# Tracing mutations in an antibody against a gamma-glutamylcyclotransferase family protein

The target was a gamma-glutamylcyclotransferase family protein from Desulfovibrionaceae, possibly a single domain of it.

Target sequence: MNLFVYGTLRQGQSNYQRLLNGREGFEFVGPATTVNKYTMFSSGIPFVHKQPETSLIKGEVIMVWDNKLIKSLDALEGHRDGERQGYHREQTPVRLDNGMNMSAWIYFFYGVPHGSIVHSGDWLGRNNNK

Starting antibody Fv, numbered sequentially along each chain: VH: EVQLVESGGGLVKPGGSLKLSCTASGFTFSEYFMSWVRQTPEKRLEWVAFISKNGRYKYYPDTVKGRFTISRDNAENTLYLQMSSLKSEDTAIYYCAREGVTAPDYWGLGTTLTVSS VL: DIQMTQSPSSLSASLGGRVTITCKASQDINKFLAWYQHKPGKGPRLLIHYTSNLEPGIPSRFSGSGSGRDYSFSISNLEPEDVATYYCLQTFGLYSFGAGTKLELK

Computed backbone of the complex, before any changes:
């Protein structure tokens, strides 16, 4: 499963260190950007809403092959099959920084949007947003 | 007013070499992937090279791999295609193309290469 | 290598009409398909990328659809400026174009 991560699961971030760093069951594929525009909000942690279409989202792709890890990531994000409350995992097109196009899974937030808009779509650069 | 201006085309004998140039303006060149695409005399379009923003990643189809080299100079806003071991089937109009979100979004007018004895 | 089969090779239609062009890929290309318009003496013009995403400034009478291996491109309310050759391009793998479709007005 190719997973596009845009927040705390990116390299060097809190949930990457807790859940991914040093663990087997995944492989780093590379930095990427979504093909479609979404809106990233931040209230201390980021979330991406499908509407409105504000910016492309910057992130990273990881390839996860361990089903136990997939379940841990779904639990972290609050994903439930058949429910669209909180985060939900869906496929979206992305382009890697090496130029390759691919489809990847992304966690969209379906709750009421709140917090500040990250206009750049890049949570790691959120303080540089102009 | 994105502009891409190709140059360096001409007549070359089989086995010869030629270097194409493309000068870019109207956008931040270093922020875009770039490609070369050619149109054959039969009016088919063939992609021939791709280069990443910093030049680190380069891709070619098997038909030109080992004979063509794409490069870029981000300080001079210039894309290059070094061609060697040219064959008659390399005869084409060569377009410089800027990459958009998933595909080339702006193209130049092209420069013509003819490979003939 | 991904082969693209574009149909038809040419077509003729009336002003104000509607035309449809198809491209079939030799394998699943995950909707990474673009459509281009090419007129003599000019570079190709990108109309649509990622199957259905219209480029800025392209009229909504141009549309695209498809999934998997099968893709369609349509022009409604045909105008004289639409006389051109149209190409599909897959960008999922190493790029490959369809053979083109020459559109003429009756």
């Amino acid at each position: 499963m190719n997973l596009f991560v845009y927040g705390t699961l990116r390299q060097g971030q809190s949930n990457y260190q807790r859940l991914l760093n040093g663990r087997e069951g995944f492989e780093f594929v590379g930095p990427a950007t979504t093909v479609n525009k979404y809106t990233m909000f931040s209230s201390g942690i980021p979330f991406v809403h499908k509407q409105p279409e504000t910016s492309l989202i910057k992130g990273e792709v990881i390839m996860v092959w361990d089903n136990k890890l997939i379940k841990s990531l779904d639990a972290l994000e609050g994903h439930r099959d058949g429910e669209r409350q909180g985060y939900h995992r869906e496929q979206t097109p992305v382009r890697l920084d090496n130029g390759m196009n691919m489809s990847a899974w992304i966690y969209f937030f379906y709750g009421v949007p709140h917090g500040s808009i990250v206009h750049s779509g890049d949570w790691l650069g959120r303080n540089n947003n102009k | 007013e994105v502009q891409l201006v190709e140059s360096g085309g001409g007549l070359v004998k089989p086995g010869g070499s030629l270097k194409l140039s493309c000068t870019a303006s109207g956008f931040t060149f270093s922020e875009y992937f770039m490609s070369w695409v050619r149109q054959t005399p039969e009016k088919r379009l063939e992609w021939v090279a791709f280069i990443s923003k910093n030049g680190r990643y380069k891709y070619y189809p098997d038909t030109v791999k080992g004979r063509f080299t794409i490069s870029r100079d981000n300080a001079e806003n210039t894309l290059y295609l070094q061609m060697s071991s040219l064959k008659s089937e390399d005869t084409a109009i060569y377009y410089c193309a800027r990459e958009g979100v998933t595909a080339p979004d702006y193209w130049g007018l092209g420069t013509t290469l003819t490979v003939s004895s | 290598d991904i082969q693209m089969t574009q149909s038809p090779s040419s077509l003729s239609a009336s002003l104000g009409g509607r035309v449809t062009i198809t491209c079939k890929a030799s394998q699943d290309i995950n909707k990474f398909l673009a459509w281009y318009q090419h007129k003599p003496g000019k570079g190709p013009r990108l109309l649509i990328h990622y199957t259905s995403n219209l480029e800025p400034g392209i009229p909504s009478r141009f549309s695209g659809s498809g999934s998997g291996r099968d893709y369609s491109f349509s022009i409604s309310n045909l105008e004289p400026e639409d006389v051109a050759t149209y190409y599909c391009l897959q960008t999922f793998g190493l790029y490959s174009f369809g053979a083109g479709t020459k559109l003429e007005l009756k």

Every structure and binding outcome here was predicted by computation rather than measured.

## Trial 1: heavy T102S

Heavy T102, in CDR-H3, rested against target V35 and hydrogen-bonded through its backbone to target N101. The sequence containing T102S was predicted to bind more tightly and became the incumbent.

Serine kept both interactions, while neighboring heavy V101 gained contact with target L56 and lost a backbone hydrogen bond to target R95. Removing threonine's methyl group may have let the loop settle differently.

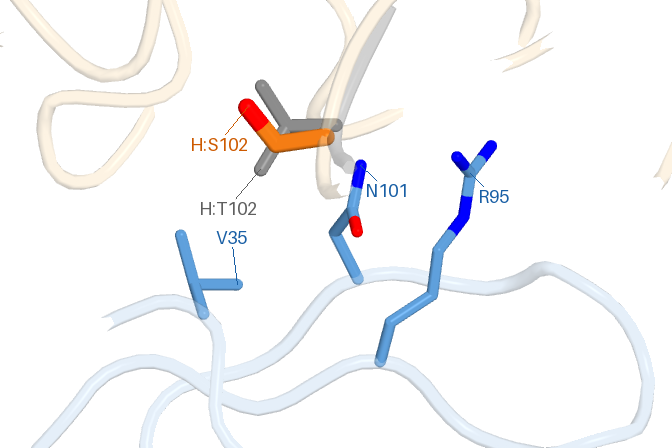
Heavy T102S near target V35, R95 and N101, with the old side chain gray, the new one orange and target residues blue. The close-ups each come from a single predicted structure, whose polar contacts are dashed; the text goes by what most predictions agree on, which may be fewer bonds.

## Trial 2: heavy Y57K and K58T

In CDR-H2, heavy Y57 lay against target N98, while heavy K58 made no lasting target contact. Once Y57K and K58T were introduced, predicted binding was about the same, so the incumbent stayed.

The new lysine only grazed target N98, and the threonine remained out of contact. The tyrosine ring apparently contributed little.

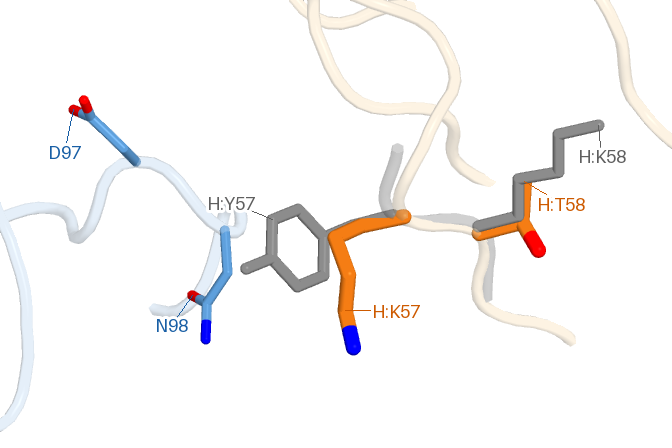
Heavy Y57K and K58T near target D97 and N98.

## Trial 3: light Y50N and T91I

Light Y50, in CDR-L2, leaned on target P93, and light T91, in CDR-L3, hydrogen-bonded to target N101 through backbone and side chain. With Y50N and T91I in place, predicted binding fell sharply, and the pair was discarded.

The antibody could not be placed reliably. Asparagine lacks a ring to lay against proline, and isoleucine lacks threonine's hydroxyl, so either loss could have mattered.

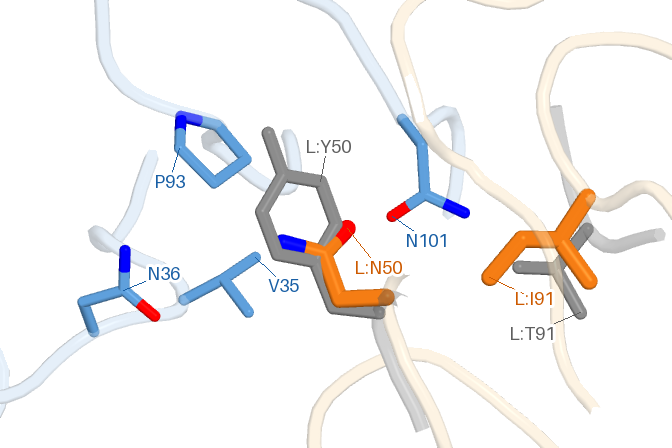
Light Y50N and T91I near target V35, N36, P93 and N101.

## Trial 4: light H49Y and Y50T

Light H49, a framework residue, brushed target V35, next to light Y50 on target P93. The H49Y and Y50T changes seemed to hurt modeled binding and were dropped.

The new tyrosine still only skimmed target V35, and threonine still reached target P93. However, heavy V101 lost target L56, and light N53 lost its hydrogen bond to target N36, suggesting that the pair disturbed the wider fit.

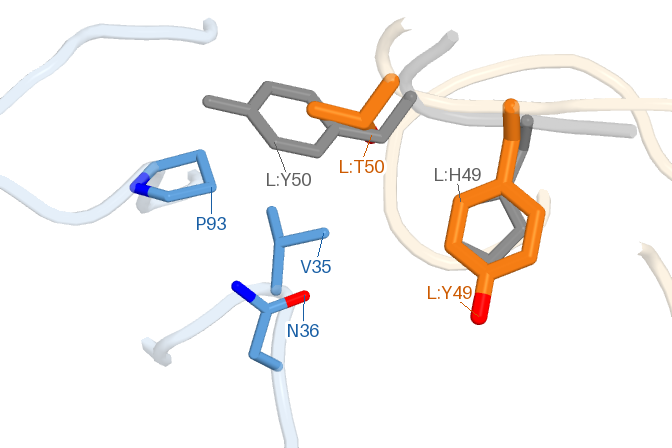
Light H49Y and Y50T near target V35, N36 and P93.

## Trial 5: heavy F50G and light Y50D

Heavy F50, in CDR-H2, covered target G99, while light Y50 met target P93. The sequence containing heavy F50G and light Y50D was predicted to bind far more loosely and was set aside.

No dependable binding arrangement emerged. Glycine probably left a gap, and aspartate would bring charge to a nonpolar contact, but their effects could not be separated.

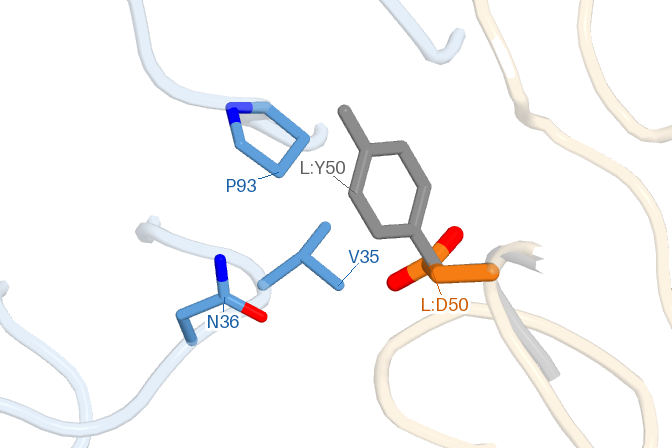
Light Y50D, laid onto the earlier design's pose, near target V35, N36 and P93.

## Trial 6: heavy V101D

Heavy V101, in CDR-H3, nestled against target L56. Once V101D was introduced, the antibody became a weaker predicted binder, and valine stayed.

Aspartate made only glancing contact with target V35, L56, R95 and N101. It likely gave up hydrophobic packing without earning a salt bridge to the nearby arginine.

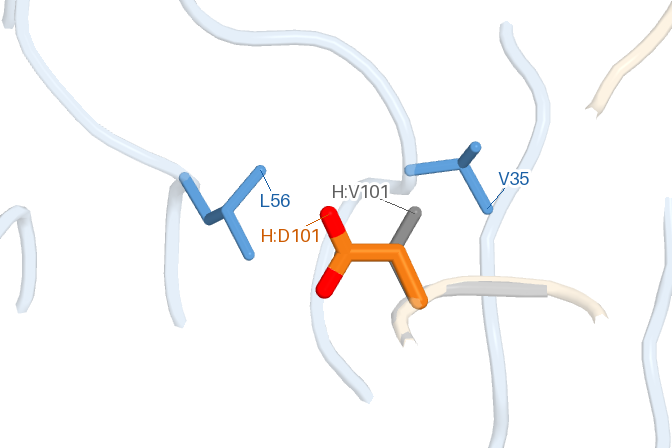
Heavy V101D near target V35 and L56.

## Trial 7: heavy F33R

Heavy F33, in CDR-H1, lay across target R95, D97 and G99. With F33R in place, predicted binding dropped steeply, leaving the incumbent unchanged.

Arginine touched target D97 and G99, formed a salt bridge with D97, and hydrogen-bonded to the backbone of target L96 and D97. It also brought positive charge close to target R95. That repulsion, along with the cost of stripping water from a charged group, may have outweighed the new bonds.

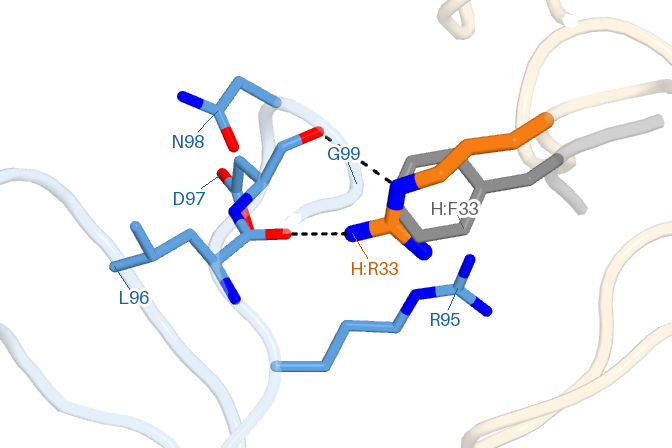
Heavy F33R near target R95, L96, D97, N98 and G99.

## Trial 8: heavy Y59S

Heavy Y59, in CDR-H2, hydrogen-bonded to the backbone of target N98 and pressed against target M100. The Y59S change seemed to hurt predicted binding badly and was not kept.

The modeled complex became uncertain. Serine retains a hydroxyl but is probably too short to reach the same backbone, and it offers methionine no ring.

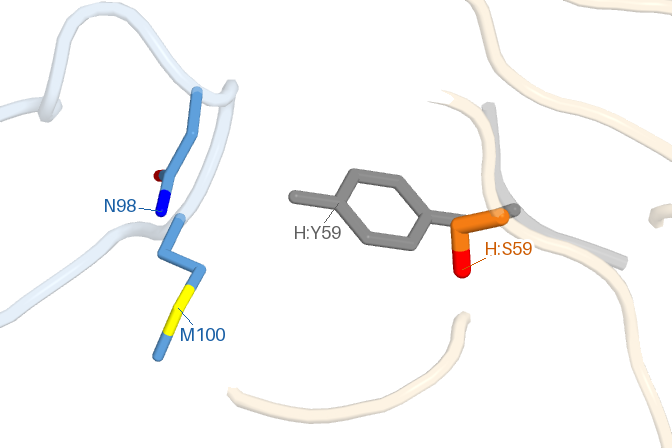
Heavy Y59S near target N98 and M100.

## Trial 9: heavy F33H and Y57K

Heavy F33 contacted target R95, D97 and G99, and heavy Y57 contacted target N98. The sequence containing F33H and Y57K was predicted to bind more tightly and became the incumbent, carrying T102S along.

Histidine kept target D97 and G99 but no longer rested on R95, while lysine settled against target N98. A compact, polar, mostly uncharged ring may suit a site between opposite charges. Y57K had appeared in the neutral pair of trial 2, which hints at histidine's role, but neither mutation was tested alone.

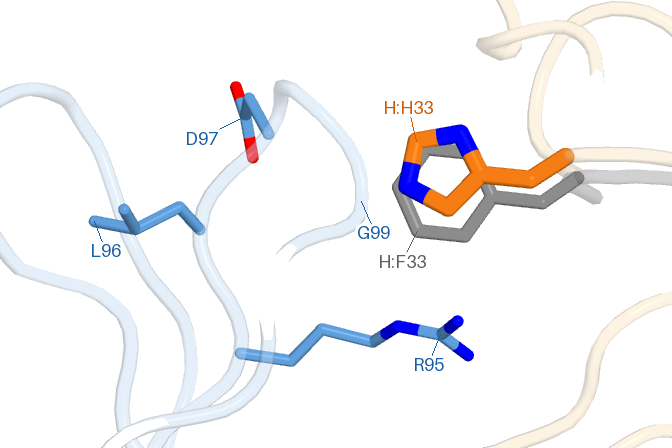
Heavy F33H near target R95, L96, D97 and G99.

## Trial 10: heavy K53S and light F32L

Heavy K53, in CDR-H2, formed a salt bridge with target D97 while sitting near the like charge of target K58. Light F32, in CDR-L1, spanned target P93, N101 and M102. Once K53S and F32L were introduced, the antibody became a much weaker predicted binder, and the incumbent held.

Its position on the target was unresolved. Losing the salt bridge, the aromatic ring or both could have been responsible.

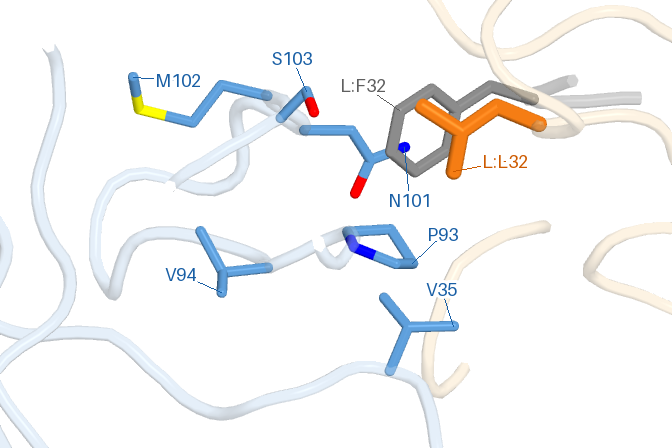
Light F32L near target V35, P93, V94, N101, M102 and S103.

## Trial 11: heavy K53F and light N53R

Heavy K53 paired with target D97, and light N53, in CDR-L2, hydrogen-bonded to target N36. With heavy K53F and light N53R in place, predicted binding fell, and neither was retained.

Phenylalanine rested against target D97 without complementing its charge, while arginine traded the N36 bond for a salt bridge with target E53. The new pairing apparently did not repay the lost interactions.

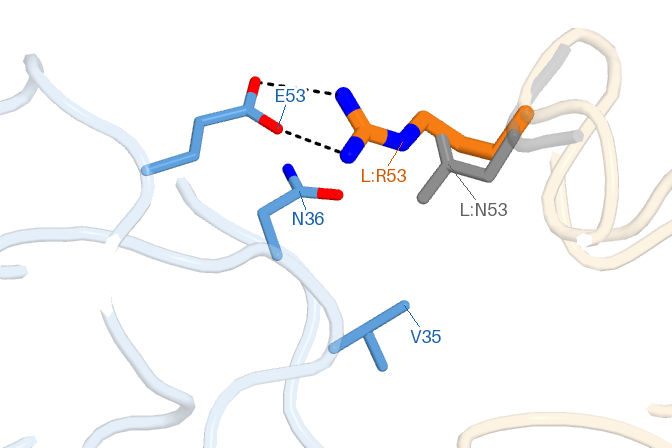
Light N53R near target V35, N36 and E53.

## Trial 12: light F32L

Light F32, which covered target P93, N101 and M102, was now mutated alone. The F32L change seemed to hurt modeled binding severely and was rejected.

No trustworthy placement was found, so this mutation by itself could account for trial 10. Leucine is also hydrophobic, which suggests that the site needed phenylalanine's broad, flat face.

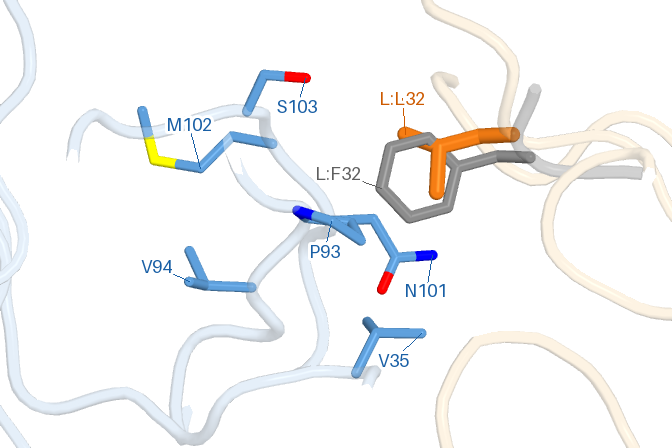
Light F32L near target V35, P93, V94, N101, M102 and S103.

## Trial 13: heavy E99W and V101W

In CDR-H3, heavy E99 formed a salt bridge with target R95, and heavy V101 touched target V35 and L56. The sequence containing E99W and V101W was predicted to bind far more loosely and went no further.

The prediction gave no convincing complex. The tryptophans removed a charge partner and probably crowded the loop, though their separate effects were unknown.

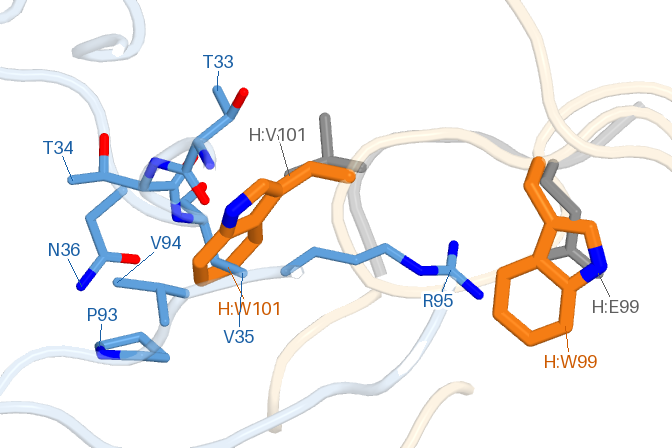
Heavy E99W and V101W, laid onto the earlier design's pose, near target T33, T34, V35, N36, P93, V94 and R95.

## Trial 14: heavy Y59Q and light Y95D

Heavy Y59 engaged target N98 and M100, while light Y95, in CDR-L3, hydrogen-bonded to target R95. Once Y59Q and Y95D were introduced, the antibody became a weaker predicted binder, and both tyrosines stayed.

Neither replacement held a consistent target contact. Aspartate can pair with arginine, but here it was probably too short.

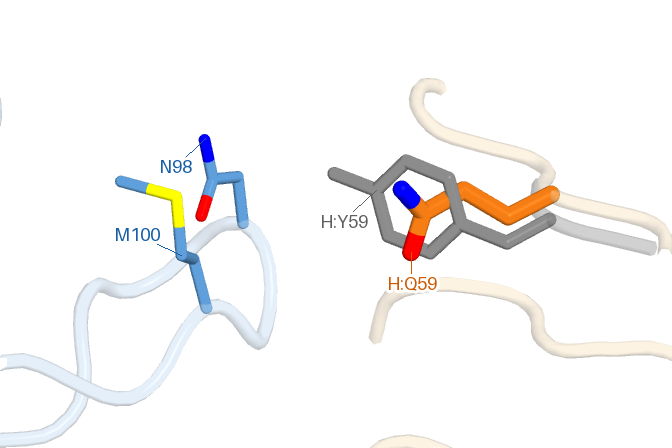
Heavy Y59Q near target N98 and M100.

## Trial 15: heavy S102N

Heavy S102 touched target V35 and made a backbone hydrogen bond to target N101. With S102N in place, predicted binding fell, so serine remained.

Asparagine preserved those interactions, but heavy V101 lost target L56 and light T91 lost its side-chain bond to target N101. Serine outperformed both threonine and asparagine, suggesting that extra bulk here unsettled neighboring contacts.

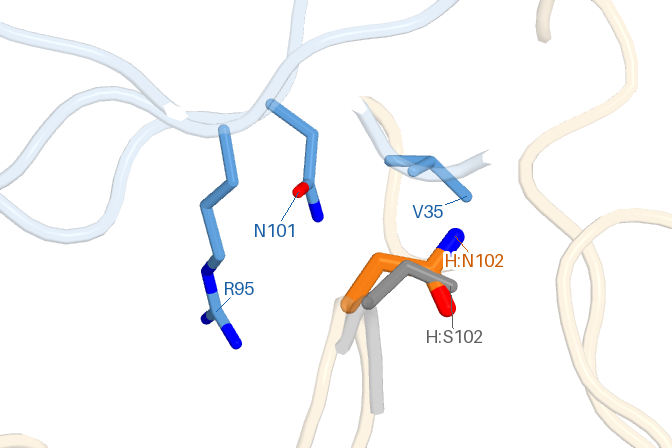
Heavy S102N near target V35, R95 and N101.

## Trial 16: heavy Y59K and light F32T

Heavy Y59 met target N98 and M100, and light F32 met target P93, N101 and M102. The Y59K and F32T changes seemed to hurt predicted binding greatly and were discarded.

The antibody again lacked a reliable placement. Both positions had already fared poorly in single mutations, so losing either ring may have been enough.

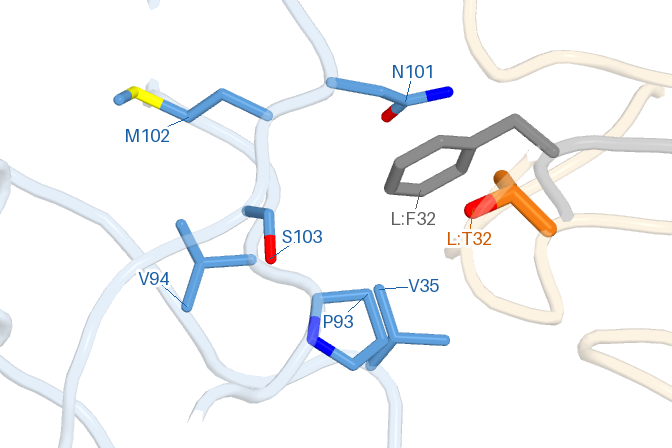
Light F32T near target V35, P93, V94, N101, M102 and S103.

## The resulting design

The overall best came from trial 9 and carried heavy F33H, Y57K and T102S. It was predicted to bind far better than the start, with moderate confidence in the modeled interface.

Final sequence: VH: EVQLVESGGGLVKPGGSLKLSCTASGFTFSEYHMSWVRQTPEKRLEWVAFISKNGRKKYYPDTVKGRFTISRDNAENTLYLQMSSLKSEDTAIYYCAREGVSAPDYWGLGTTLTVSS VL: DIQMTQSPSSLSASLGGRVTITCKASQDINKFLAWYQHKPGKGPRLLIHYTSNLEPGIPSRFSGSGSGRDYSFSISNLEPEDVATYYCLQTFGLYSFGAGTKLELK

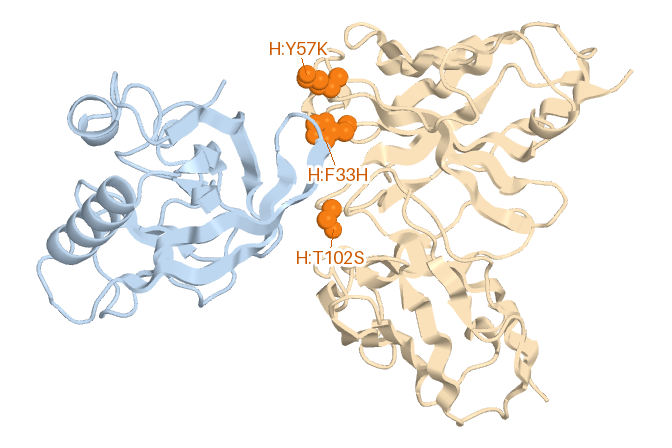
The whole final complex, with the target pale blue, the binder pale orange and side chains differing from the start as orange spheres.

## What this target wants

The predictions favored aromatic cover along the target's strand-and-loop stretch from P93 to M102. The clearest cases were light F32 over target P93, N101 and M102, and heavy Y59 against target N98 and M100. Light Y50 on target V35 and P93, and heavy F50 on target G99, also looked worth keeping, although they were changed only in pairs.

In CDR-H3, the models preferred hydrophobic valine at heavy 101, facing target V35 and L56, and small serine at heavy 102. Heavy H33 and K57 together suited target D97 through G99.

The favored design also kept its polar partners, with support only from paired mutations: heavy E99 and light Y95 for target R95, heavy K53 for target D97, light T91 for target N101, and light N53 for target N36.

The predictions argued against removing the key rings, adding bulk to CDR-H3, placing aspartate at heavy 101, or putting arginine at heavy 33 beside target R95, however many new bonds it appeared to offer.